Mutating a minibinder against the G domain of RsgA

The starting design was an 86-residue minibinder modeled against the CP-type G domain of RsgA, a small ribosomal subunit biogenesis GTPase from Flavobacterium psychrophilum. All structures were computed, and the binding effects estimated from them have not been tested experimentally.

Target sequence: LSHQMHIIASNLDYVFLLITINNPPTTTNFIDRFLVTAQAYGIETILVFNKIDTYNEAMLDEQLFMQYIYQEIGYKCLRVSSTEGKGIEELKNIMKNKVTMFSGHSGVGKSTLVNAMEPTLHLKTKTISEQSKQGQHTTTFAEMYDLSFGAQIIDTPGIKGF

Starting design: MLNYLKIIYASKKLGLYRFGVVVRRKKGGKTESFLVVLKFEENKDFDLEIEDAEGLDEKDIKNLKKLIEENKDKFKEEARKVDENQ

Three binder strands lay against a mainly helical target surface. Binder Lys6 and Arg24 formed salt bridges with an acidic patch, target Glu57 and Asp61, while binder Arg18 paired with target Glu72. Between them, binder Ile8, Tyr9, Val22, Leu35 and Val37 covered target Leu64, Phe65, Gln67 and Tyr68. Binder Ser33 made a backbone hydrogen bond to target Arg79. Each binder mutant was compared with its parent, the best design up to that point.

1. G20Y with R24K was expected to bind about as well as the parent, which was retained. On strand 2, Tyr20 packed against target Tyr68 and hydrogen-bonded to target Glu72, but binder Arg18 lost its salt bridge. Lys24 kept both of arginine's salt bridges while losing the hydrogen bond to the backbone of target Glu57. Gains and losses may have canceled.

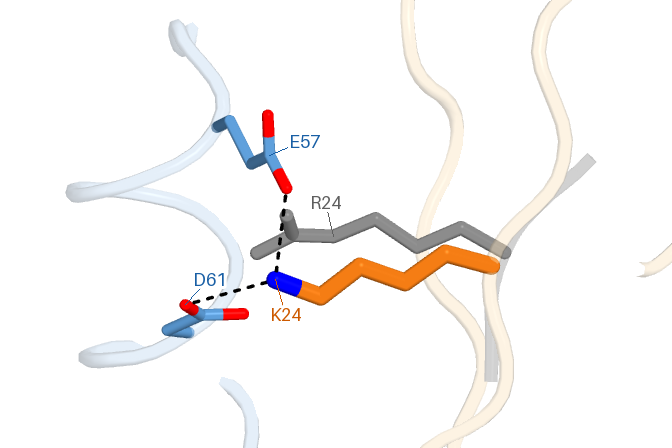
R24K, with the old side chain in gray, the new one in orange, and target Glu57 and Asp61 in blue. In every panel, a dashed line is a polar contact in that particular model; some don't hold up in repeat predictions, and the text doesn't count them.

2. V22T and V37I were expected to make a weaker binder and were dropped. The valines had rested on target Leu64 and Tyr68, respectively, but the mutant could not be placed reliably. Threonine brings polarity to a hydrophobic contact and isoleucine adds bulk, so either could have been responsible.

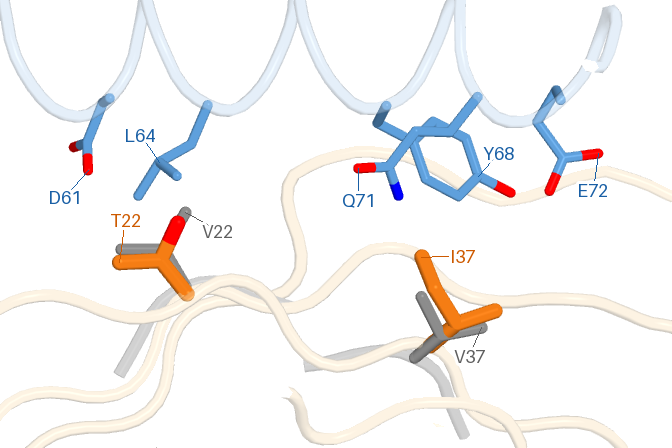
V22T and V37I near target Leu64 and Tyr68.

3. The mutant carrying N3Y and Y9H was expected to be a stronger binder and became the parent. On strand 1, position 3 made no consistent target contact before or after. Tyr9 had packed against target Tyr68, whereas His9 also reached target Phe65. The smaller ring may have suited this aromatic pair, although neither mutation was tried alone.

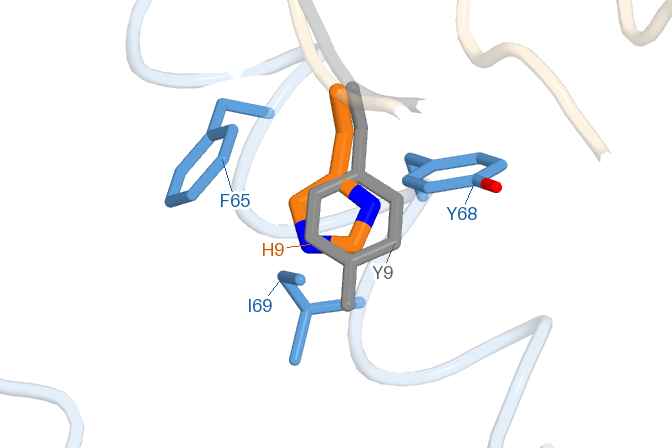
Y9H beside target Phe65, Tyr68 and Ile69.

4. R24H plus L35Y was expected to be a much weaker binder and was discarded. No dependable pose emerged. Histidine, shorter and mostly neutral, would struggle to replace binder Arg24's salt bridges, while tyrosine might crowd the spot where binder Leu35 met target Gln67 and Tyr68.

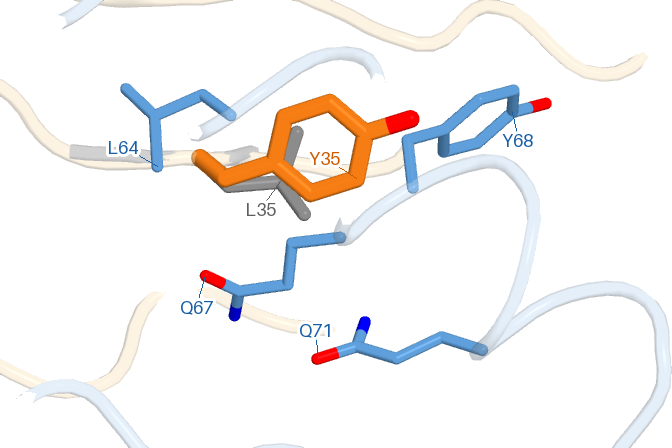
L35Y laid onto the earlier design's pose, with target Leu64, Gln67, Tyr68 and Gln71.

5. From G20A alone, a stronger binder was expected, and the mutation was kept. Glycine on strand 2 had only grazed target Tyr68, whereas alanine packed against it. The added methyl group probably filled a small gap, and it may also have steadied the strand, since alanine is less flexible than glycine.

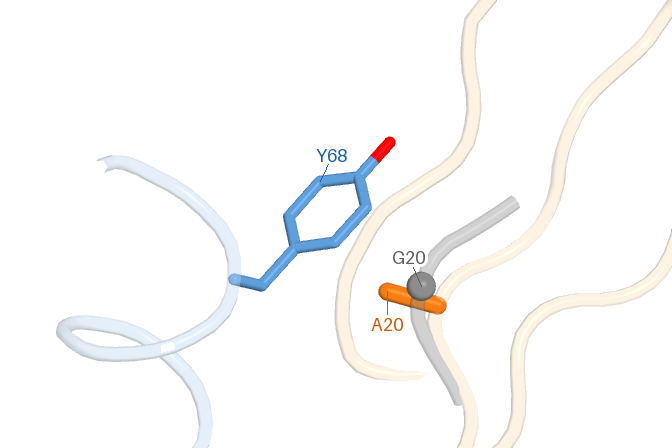
G20A next to target Tyr68.

6. Combining E32M and L35I on strand 3 was expected to give a far weaker binder, so the parent stayed. Glu32 had brushed target Lys86, and Leu35 had lain against target Gln67 and Tyr68. The mutant's placement was uncertain, leaving both the lost charge and isoleucine's branching near the backbone as possible causes.

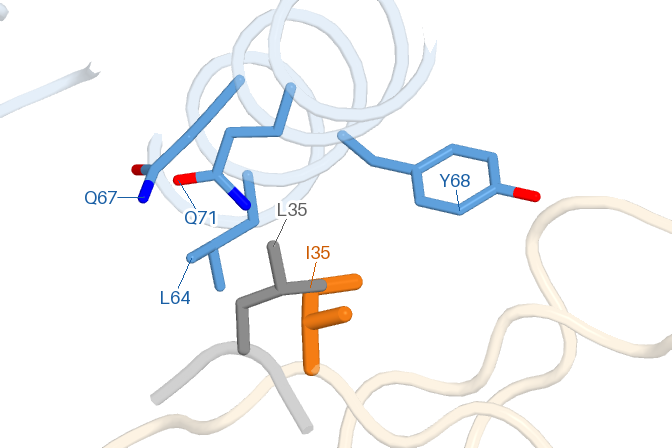
L35I among target Leu64, Gln67, Tyr68 and Gln71.

7. With I8L and V22A, the design was expected to be a stronger binder, and both were carried forward. Ile8 had contacted target Phe65, whereas Leu8 packed against target Asp61 and Leu64. Ala22 gave up most of valine's contact with that leucine, so shrinking one side chain may have made room for the other. Elsewhere, binder Tyr4 gained packing and a hydrogen bond with target Glu57, while binder His9 left target Tyr68.

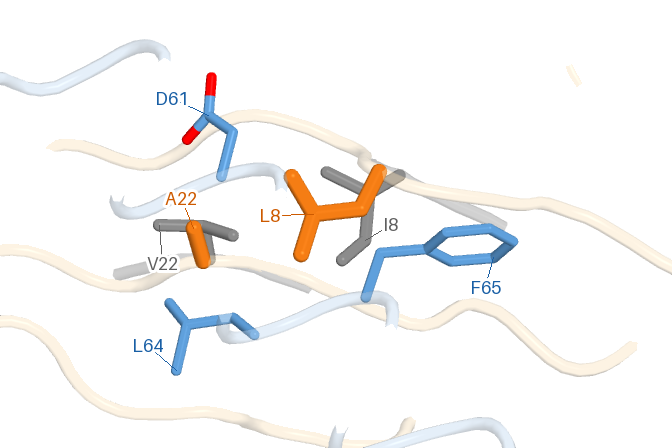
I8L and V22A with target Asp61, Leu64 and Phe65.

8. K6Q with F34Y was expected to be a weaker binder and was set aside. Neutral Gln6 lost lysine's salt bridge to target Asp61, and binder Tyr4 lost its contacts with target Glu57. Either ring at binder position 34 only skimmed target Leu64, making the missing charge the likelier explanation.

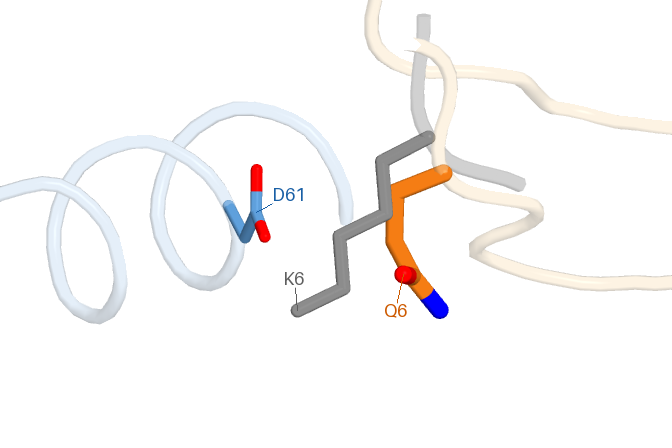
K6Q beside target Asp61.

9. For R18Y and S33Y, the expectation was a much weaker binder, and neither was kept. Tyr18 gave up the salt bridge to target Glu72. Tyr33 preserved the backbone bond to target Arg79 and packed against target Leu60, but binder Tyr4 and Arg24 lost their hydrogen bonds to target Glu57. The extra packing apparently could not repay those polar losses.

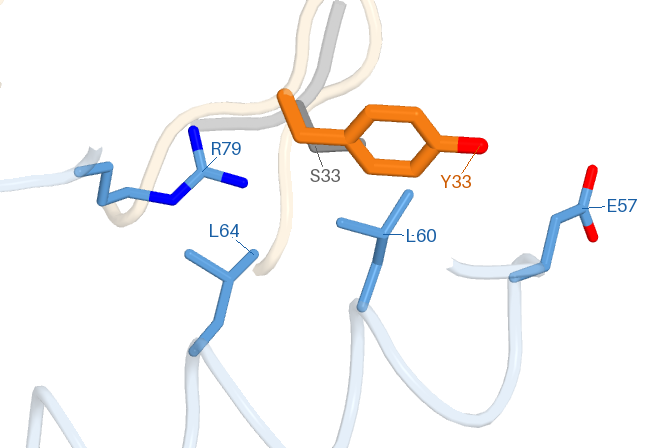
S33Y with target Glu57, Leu60, Leu64 and Arg79.

10. E32A together with F34S was expected to yield a far weaker binder, leaving the parent in place. In this parent, binder Glu32 formed a salt bridge with target Lys86, which alanine removed. Ser34, like phenylalanine, hardly touched the target, although losing a large hydrophobic residue might have unsettled the binder's own fold.

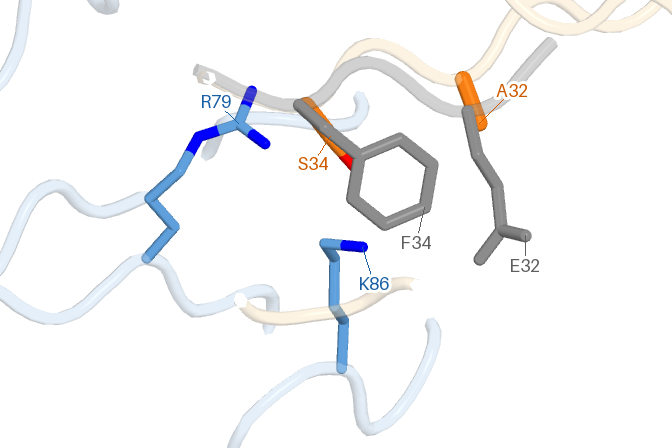
F34S and E32A near target Arg79 and Lys86.

11. The K6R and S33D mutant was expected to be a much weaker binder and was dropped. Arg6 kept the salt bridge to target Asp61 and added one to target Glu57, while Asp33 retained the backbone bond to target Arg79. However, binder Tyr4 and Arg24 lost their hydrogen bonds to target Glu57. Arginine may have competed with them, or aspartate may have been repelled by the acidic patch.

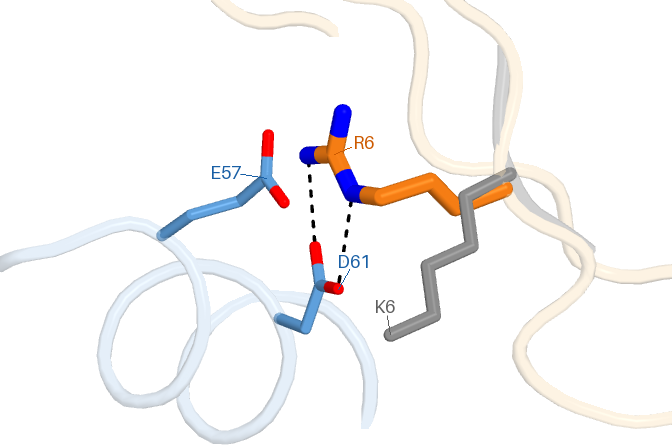
K6R with target Glu57 and Asp61.

12. E54R was expected to leave binding essentially unchanged and was not adopted. In a binder loop, Glu54 had sat near the similarly charged target Glu90, whereas arginine lightly touched target Gln71 and Cys77. The apparent repulsion therefore probably cost little.

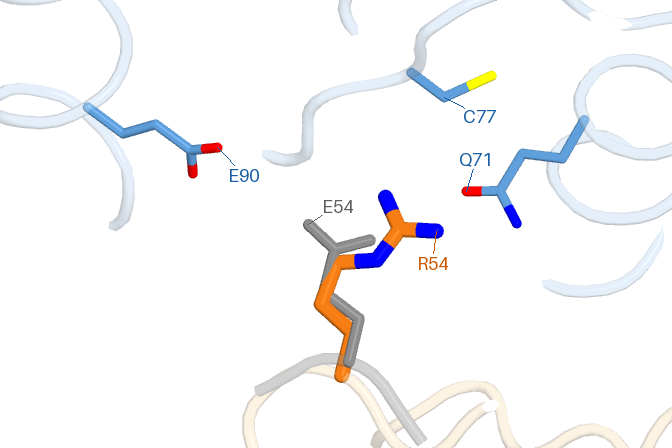
E54R with target Gln71, Cys77 and Glu90.

13. Pairing R24K with L35F was expected to produce a far weaker binder, and the parent stood. Without a reliable pose, the fate of the old contacts with target Glu57, Asp61, Gln67 and Tyr68 was unclear. Lys24 had been tolerated in mutant 1, albeit in another background, so suspicion fell mainly on the bulkier Phe35.

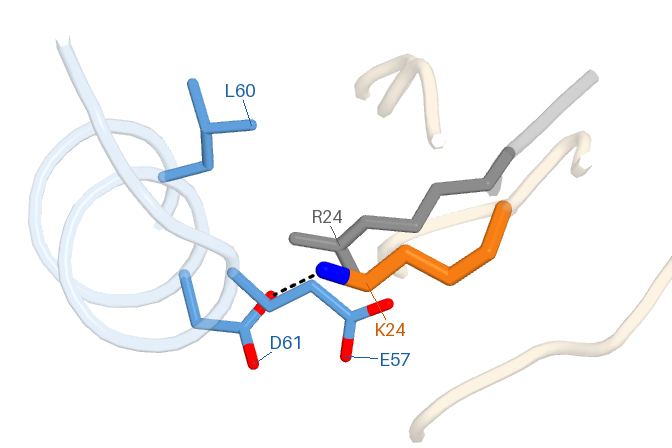
R24K near target Glu57, Leu60 and Asp61.

14. From A20S and E54S, a weaker binder was expected, so both were discarded. Ser20 still packed against target Tyr68, Ser54 removed the charge near target Glu90, and binder Tyr4 lost its packing against target Glu57. Since position 54 had tolerated arginine, a plausible cause was serine's hydroxyl sitting where a plain methyl had met the ring.

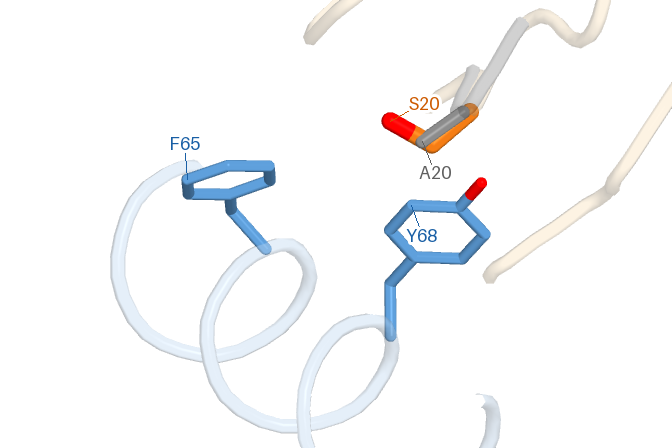
A20S beside target Phe65 and Tyr68.

15. F34M plus V37F was expected to be a much weaker binder and went no further. Position 34 stayed marginal to the interface, and Phe37 packed against target Tyr68 as valine had. Strand 1 contacts shifted, with binder Tyr4 switching its hydrogen bond from target Glu57 to Asp61, but the contacts did not clearly explain so large a drop.

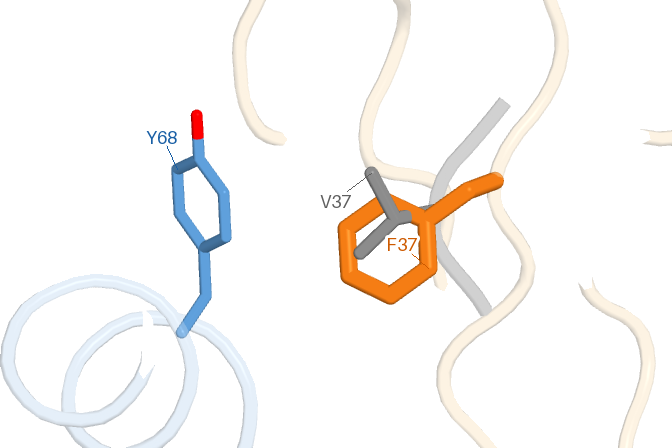
V37F next to target Tyr68.

16. S33D by itself was expected to make a far weaker binder and was rejected. Serine had provided the backbone bond to target Arg79, whereas this mutant had no trustworthy pose. A carboxylate was probably unwelcome near target Leu60 and the acidic patch, which could also account for mutant 11.

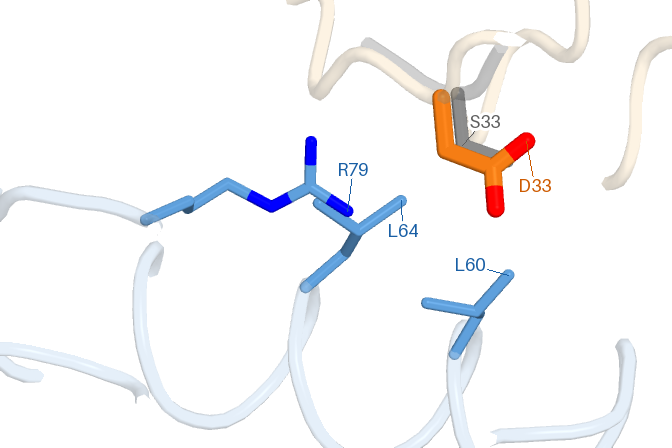
S33D laid onto the earlier design's pose, with target Leu60, Leu64 and Arg79.

The best design was mutant 7, carrying N3Y, I8L, Y9H, G20A and V22A. It was expected to be a much stronger binder than the starting design, and its interface was predicted with confidence.

Final design: MLYYLKILHASKKLGLYRFAVAVRRKKGGKTESFLVVLKFEENKDFDLEIEDAEGLDEKDIKNLKKLIEENKDKFKEEARKVDENQ

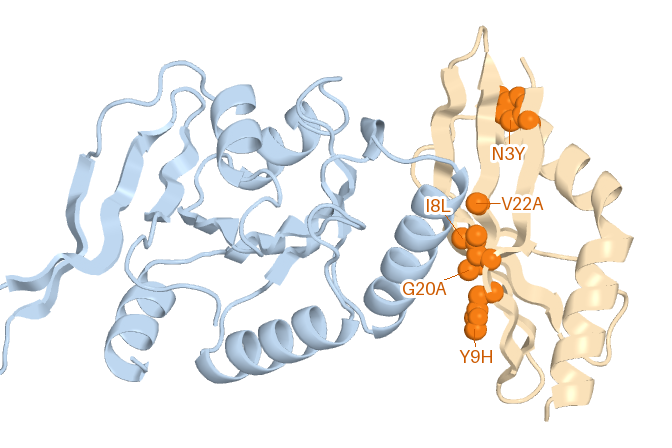
The final complex, with the target in pale blue, the binder in pale orange, and side chains that differ from the start as orange spheres.

The predictions favored complementary charges around a closely fitted hydrophobic center. Binder Lys6 and Arg24, joined by hydrogen-bonding Tyr4, served the patch at target Glu57 and Asp61. Binder Arg18 and Glu32 paired with target Glu72 and Lys86, respectively. In the center, the models preferred binder Leu8 with a small Ala22 near target Leu64, binder His9 against target Phe65, and the aliphatic binder residues Ala20, Leu35 and Val37 around target Tyr68. Small, neutral Ser33 suited the binder's backbone link to target Arg79.

The clearest thing to avoid was aspartate at binder position 33. The predictions also disfavored every mutant that replaced Leu35, enlarged Val37 or neutralized a salt-bridging residue, though each of those changes came with a second mutation.